The starting design is a 73-residue helical minibinder that lays its first two helices against Cys-tRNA(Pro)/Cys-tRNA(Cys) deacylase.

Target: MSTAKSKGGKAGKGGRAGRGGTGTPATVAAAQAGIEYTLHSYEADPDAESYGEAAADALGVPHGRLFKTLLAEVDGRLTVGVVPVSATLDLKALAAAAGGKKARMADPRDAERATGYVVGGISPLGQRRTLPTVVDESVSALGTVYVSAGRRGLQIELVPADLVRLTGAEVAPIARG

Starting binder: MPVITRTLLELIEYRIERIRNSRDPGAARRSLRSLLYLIYLLVRHLERQARRRASGEGGSEEDQEEQAAEQQQ

Predicted complex (target, then binder):
């Protein structure tokens, strides 16, 4: 029925810190940090094969500028990898960057439980648990990047240094492709 | 300042902050490796910019002669 009074799909654009503080833990985290960011709404396709690529297409953003947030287990420890939607996560590289030896993709239910988000809308920002995070080095070649704002149909645009600062992430070459 | 140079400098600054505040030798080592990698990326980027200016927009005869000599190397 209700599309939740349009919060998820209608967040306004804002470089205004307070505006993004509504709607998701990610937007609250960005607002509380006082960083400059812009929210982008789009019509989410519930049947999309790739939520991230569909988001980039809907927004008209190059796939290399929009990043997906994936969870893996590195030596049994949940770890976040942030890579371009056009790429795959290099599990061996992620393990090395996180100081571990072996990695495998986390069970989707474990990812949702740990982050407090739903698959297809996982944000690296405002997660329920503080998890080790690695962001792909390609952010270093970009002025701004896009990541999920914590729900399908909503992306947050911010500078790479703020993404890294808010997540405590290491930066490493963890994308394949 | 060019956007890519700014991005890399900002990432480097944050990494230095992390190293300064680190209490764990393992975390400090990882942060140092990340810092070295970011510095390498910055140097590579600046070298590419210098070559593009010399070959495309420099335009001075001295710059063109220098490029020709480097190509002969």
């Amino acid at each position: 029925m209700s599309t939740a009074k349009s919060k998820g799909g209608k967040a306004g654009k804002g470089g205004r810190a307070g505006r993004g503080g509504t709607g998701t833990p990610a937007t609250v985290a960005a607002a509380q940090a006082g960083i400059e960011y812009t929210l982008h709404s789009y019509e989410a396709d519930p049947d999309a094969e790739s939520y991230g690529e569909a988001a980039a297409d809907a927004l008209g953003v190059p796939h290399g500028r929009l990043f997906k947030t994936l969870l893996a287990e590195v030596d049994g420890r949940l770890t976040v990898g942030v890579v371009p939607v056009s790429a795959t996560l290099d599990l061996k590289a992620l393990a090395a960057a996180a100081g571990g030896k072996k990695a495998r993709m986390a069970d989707p239910r474990d990812a949702e439980r740990a982050t407090g988000y739903v698959v297809g809308g996982i944000s690296p920002l405002g997660q329920r648990r503080t998890l080790p995070t690695v962001v792909d080095e390609s952010v270093s070649a970009l002025g701004t990047v896009y990541v999920s704002a914590g729900r399908r149909g909503l992306q947050i645009e911010l500078v790479p240094a703020d993404l890294v600062r808010l997540t405590g992430a290491e930066v490493a070459p963890i994308a394949r492709g | 300042m060019p956007v890519i140079t700014r991005t890399l400098l900002e990432l480097i600054e944050y990494r230095i902050e992390r190293i300064r505040n680190s209490r764990d030798p393992g975390a400090a080592r990882r942060s140092l490796r990340s810092l070295l990698y970011l510095i390498y990326l910055l140097v590579r980027h600046l070298e590419r910019q210098a070559r593009r200016r010399a070959s495309g927009e420099g335009g001075s005869e001295e710059d063109q002669e220098e490029q020709a000599a480097e190509q002969q190397q």

Binder helix 1 supplies most of the interface. Its I4, T7, L8, E10, L11 and Y14 cover a helical patch of the target around S140, A141, P160, A161, V164 and R165. Binder R15 and R18 hydrogen bond to the backbone of the target's G168–A169 loop, and R15 also pairs with target E170. From helix 2, binder Y37 rests against target E137 and P173.

All structures and binding outcomes here are computed, and none has been tested at the bench. Each variant is built on the template, meaning the best design so far, and compared with it.

## Position 37

Does Y to R at position 37 give the target a stronger partner than the template?

Prediction: Yes, a far stronger one.

The tyrosine lies against target E137 and P173. Arginine gives up P173 but forms a salt bridge with E137, and that charge match probably drives the gain. Binder R30 also picks up target A98, and binder S34 hydrogen bonds to the backbone of target V171. This variant becomes the template.

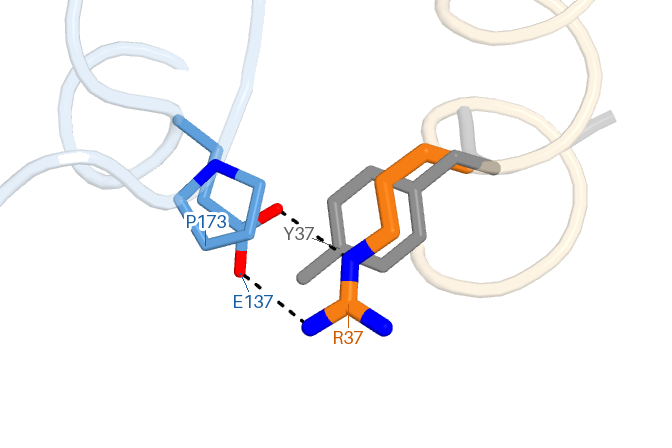
Y to R at position 37 beside target E137 and P173, with the old side chain gray, the new one orange and target residues blue. Dashes in these pictures mark polar contacts in a single prediction; the description keeps to bonds found in a majority of the models.

## Positions 7, 10 and 37

True or false: T to S at position 7, E to R at position 10 and R to Y at position 37 together weaken binding.

Prediction: True, it becomes much weaker.

The variant has no reliable placement on the target. In the template, binder T7 touches target S140 and P160 and hydrogen bonds to the L142 backbone, while binder E10 only grazes target A161. Undoing the E137 salt bridge plausibly hurts, but the three mutations can't be separated.

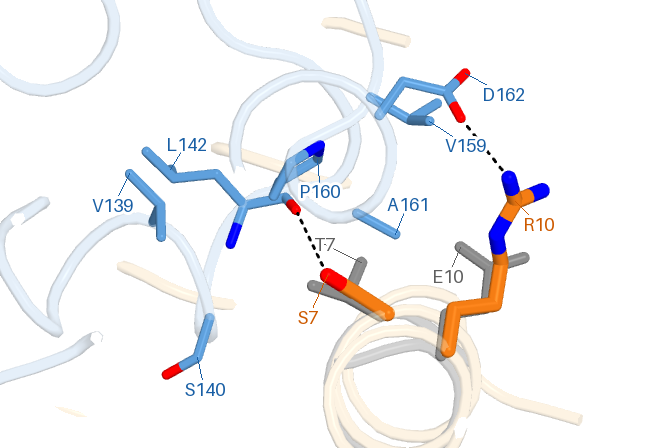
T to S at position 7 and E to R at position 10, near target S140, L142, P160 and A161.

## Position 31

True or false: S to H at position 31 changes binding very little.

Prediction: False; binding deteriorates sharply.

Binder S31 hydrogen bonds to target E170, with its backbone also taking part. With histidine, the model can't settle on a binding mode, which suggests a ring is too bulky for this close approach.

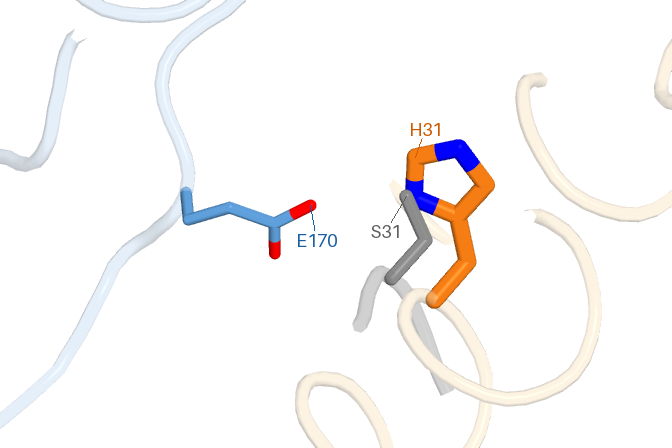
S to H at position 31, with target E170.

## Position 18

Does R to E at position 18 improve binding?

Prediction: No, it makes binding far worse.

Binder R18 donates a hydrogen bond to the backbone of target G168. Glutamate can't do that, and it brings negative charge toward target E170. Either may explain why the binder's position becomes uncertain.

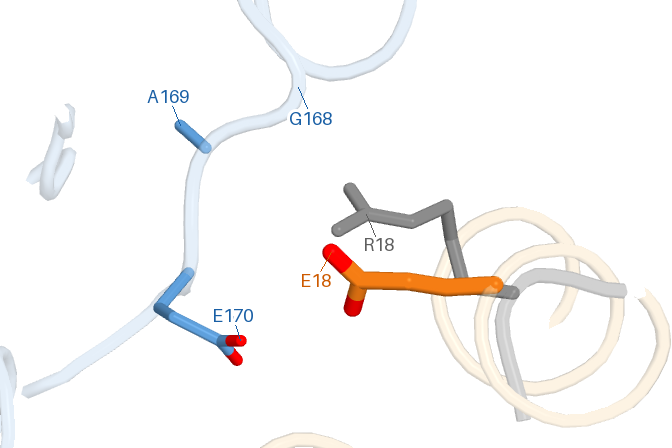
R to E at position 18, laid onto the template's pose near target G168, A169 and E170.

## Positions 30, 38 and 72

What do R to F at position 30, L to H at position 38 and Q to E at position 72 do to affinity?

Prediction: They lower it greatly.

In the template, binder R30 leans on target A98 and E170, binder L38 brushes target S140 and V171, and binder Q72 has no lasting contact. No dependable complex emerges for the variant. The two interface mutations are the likelier causes, though neither is isolated.

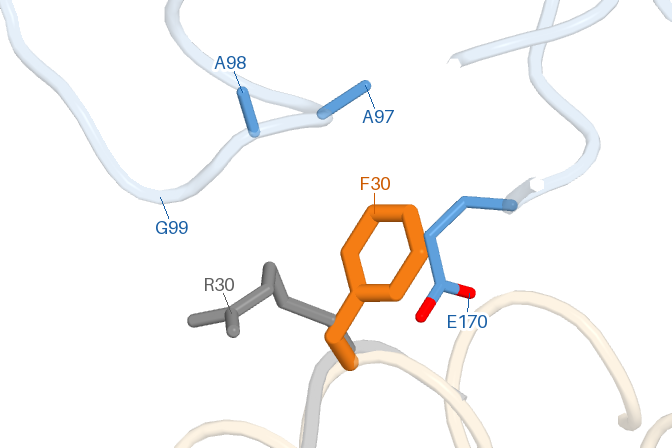
R to F at position 30, laid onto the template's pose near target A98 and E170.

## Positions 7, 18 and 30

Do T to Q at position 7, R to L at position 18 and R to Y at position 30 make a stronger partner for the target?

Prediction: No, a much weaker one.

The template uses binder T7 and R18 for hydrogen bonds to the target backbone, and binder R30 to reach target A98 and E170. With all three replaced, the docking is unresolved, and no single mutation can be blamed.

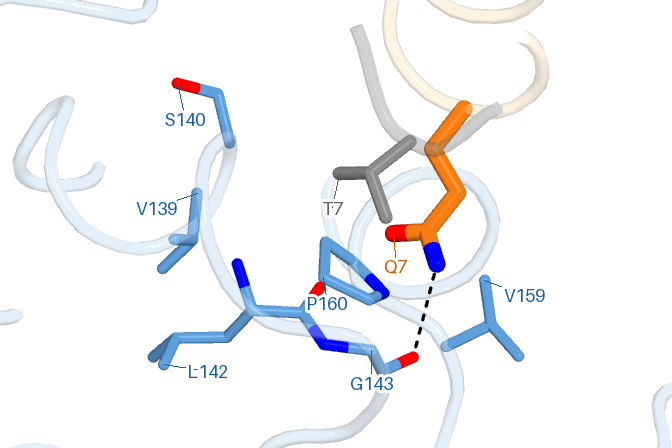
T to Q at position 7, near target S140, L142 and P160.

## Position 41

True or false: L to I at position 41 makes this a weaker binder.

Prediction: True, by a wide margin.

Binder L41 sits against target E137, and the isoleucine variant finds no convincing fit. Branching nearer the backbone may suit this helical site poorly, but the contacts don't explain so large a loss.

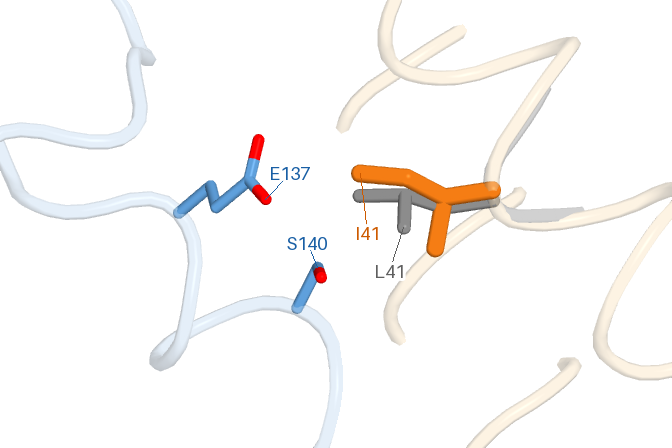
L to I at position 41, with target E137 and S140.

## Position 34

True or false: S to R at position 34 leaves binding about where it is.

Prediction: False; binding falls steeply.

Binder S34 hydrogen bonds to target E170 and the V171 backbone. Arginine might seem a natural partner for E170, yet the variant can't be placed with confidence. There is probably too little room against this target strand.

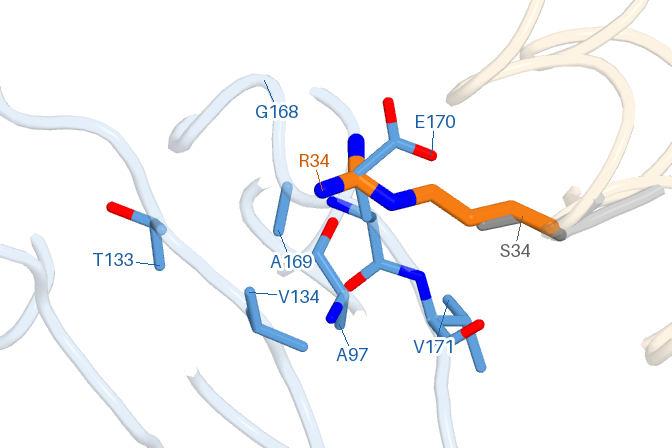
S to R at position 34, laid onto the template's pose near target E170 and V171.

## Position 14

Does Y to I at position 14 improve binding?

Prediction: Yes.

Isoleucine keeps the tyrosine's contacts with target V164 and R165 and adds A161, so a compact hydrophobic group seems to fit this helix better. Binder R18 and R30 gain contact with target G168 and G99, respectively. Binder L11 loses target P160 and A161, and binder S34 loses its bond to E170. The mutation joins the template.

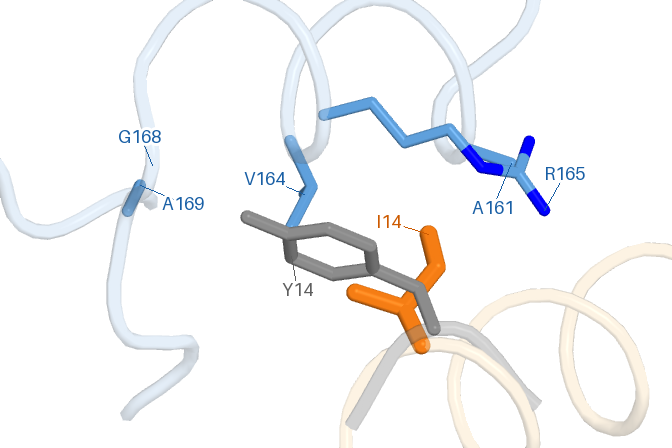
Y to I at position 14, against target A161, V164 and R165.

## Proline at position 30

What does R to P at position 30 do to affinity?

Prediction: It lowers it.

Arginine reaches target A98 and G99, whereas proline touches E170 instead, and the binder shifts. Binder L11 regains target P160 and binder S34 bonds to E170 again, but that is not enough. Lost reach is a likely cause, and proline may also strain helix 2.

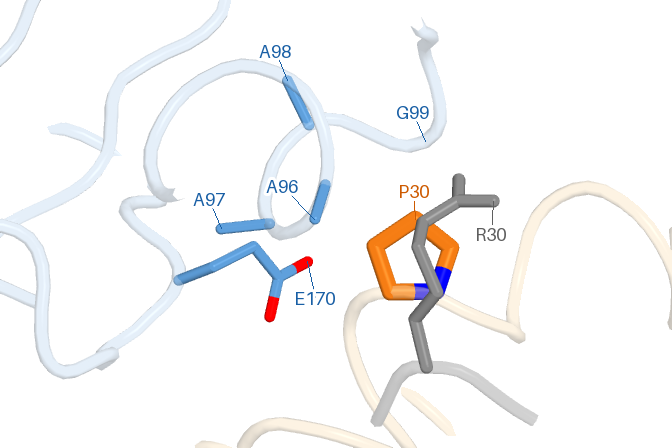
R to P at position 30, with target A98, G99 and E170.

## Position 10

Does E to D at position 10 give the target a stronger partner?

Prediction: No, a roughly equivalent one.

Both acidic side chains touch target A161, so the extra length of glutamate appears to matter little. The template keeps E10.

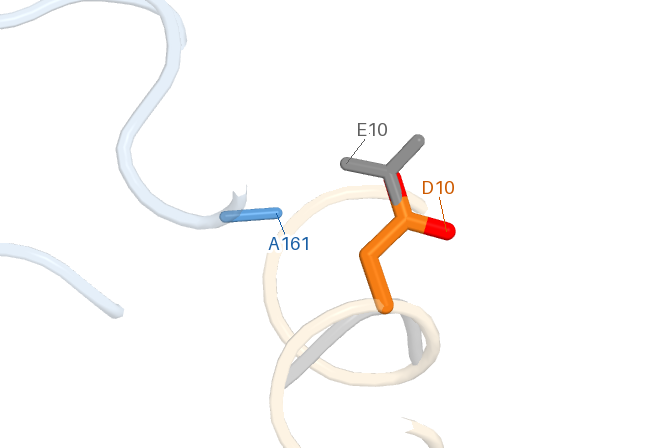
E to D at position 10, beside target A161.

## Glutamine at position 30

True or false: R to Q at position 30 weakens binding.

Prediction: True, it becomes weaker.

Glutamine trades arginine's contact with target A98 and G99 for a faint touch on A96 and A97. Like proline, it is shorter and uncharged, which suggests that arginine's length or charge matters here.

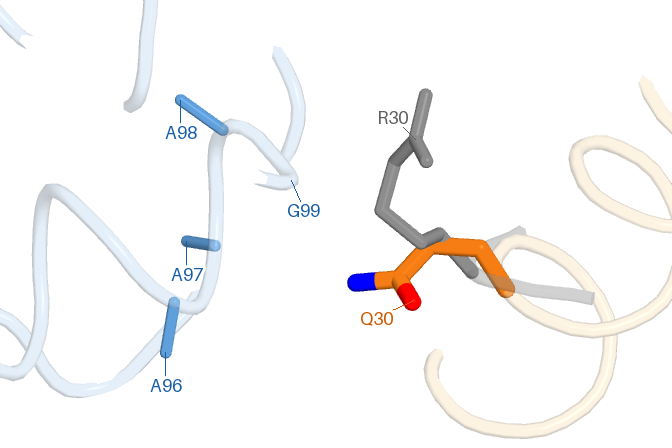
R to Q at position 30, near target A96, A97, A98 and G99.

## Histidine at position 37

True or false: R to H at position 37 makes little difference to binding.

Prediction: False; binding deteriorates greatly.

Histidine still touches target E137 and hydrogen bonds to it, but the salt bridge is gone and the binder moves. Histidine is mostly neutral, so together with the tyrosine result this points to a need for positive charge.

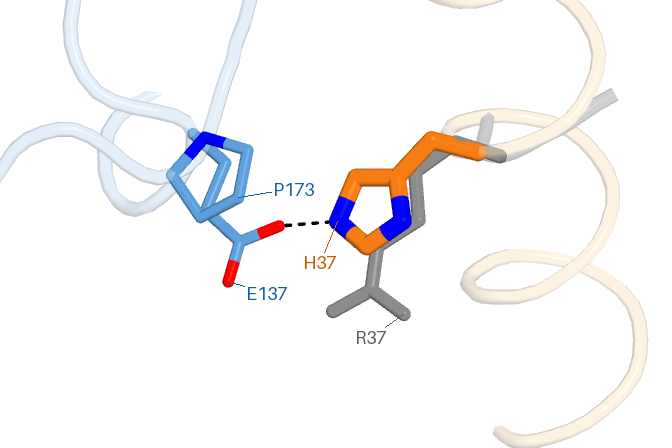
R to H at position 37, with target E137 and P173.

## Leucine at position 18

Does R to L at position 18 improve binding?

Prediction: No, it makes binding worse.

Leucine stays against target G168 but can't reproduce arginine's hydrogen bonds to the G168 and A169 backbone. Binder I4 also loses target L142, while binder S31 and S34 gain bonds to E170 and binder L11 gains P160. As with glutamate, the missing donor is a plausible cause.

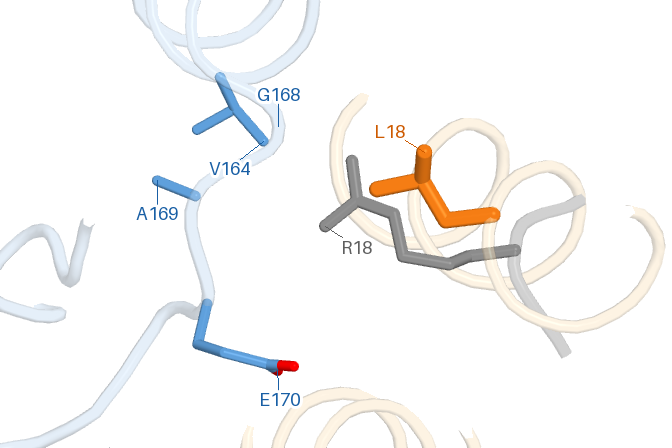
R to L at position 18, near target V164, G168, A169 and E170.

## Positions 15, 69 and 72

What do R to Q at position 15, A to V at position 69 and Q to N at position 72 do to affinity?

Prediction: They raise it.

Binder R15 hydrogen bonds to the target's A169 backbone and forms a salt bridge with E170, whereas glutamine only skims that area. Binder R18 gains a bond to the target's V164 backbone, binder R30 swaps G99 for E170, and the backbone of binder S31 bonds to E170. Removing R15 may let these neighbors settle in. Positions 69 and 72, in helix 3, make no lasting target contact before or after, but their contribution can't be excluded. All three mutations are kept.

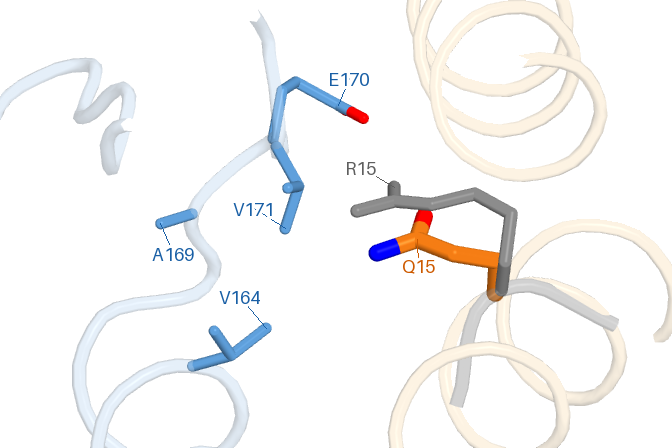
R to Q at position 15, near target V164, A169, E170 and V171.

## What this target wants

The best design overall carries R37, I14, Q15, V69 and N72. It has a confidently modelled interface and is predicted to bind far better than the start.

Final binder: MPVITRTLLELIEIQIERIRNSRDPGAARRSLRSLLRLIYLLVRHLERQARRRASGEGGSEEDQEEQAVEQNQ

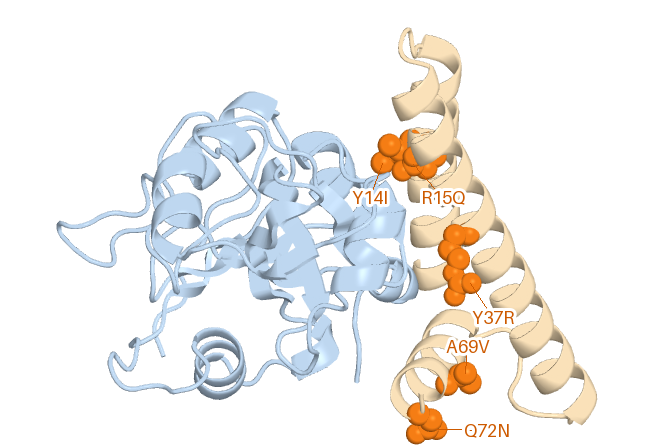
The final complex, with the target pale blue, the binder pale orange and side chains that differ from the start as orange spheres.

On binder helix 1, the predictions favor compact, largely hydrophobic contact with the target's S140–L142 and P160–R165 patches. I4, T7, L8, L11 and I14 provide it, though only position 14 is tested alone. Position 18 prefers arginine, a long hydrogen bond donor for the target backbone around V164 and A169. Position 10 accepts either acid, and the salt bridge from position 15 appears dispensable.

On binder helix 2, they favor arginine at 37 to pair with target E137, leucine at 41 beside it, and arginine at 30 to reach target A98. Small serines at 31 and 34 suit the target's E170–V171 strand.

The changes to avoid, by the same predictions, are bulk at binder positions 31 and 34, an acid or leucine at 18, proline or glutamine at 30, tyrosine or histidine at 37, and isoleucine at 41.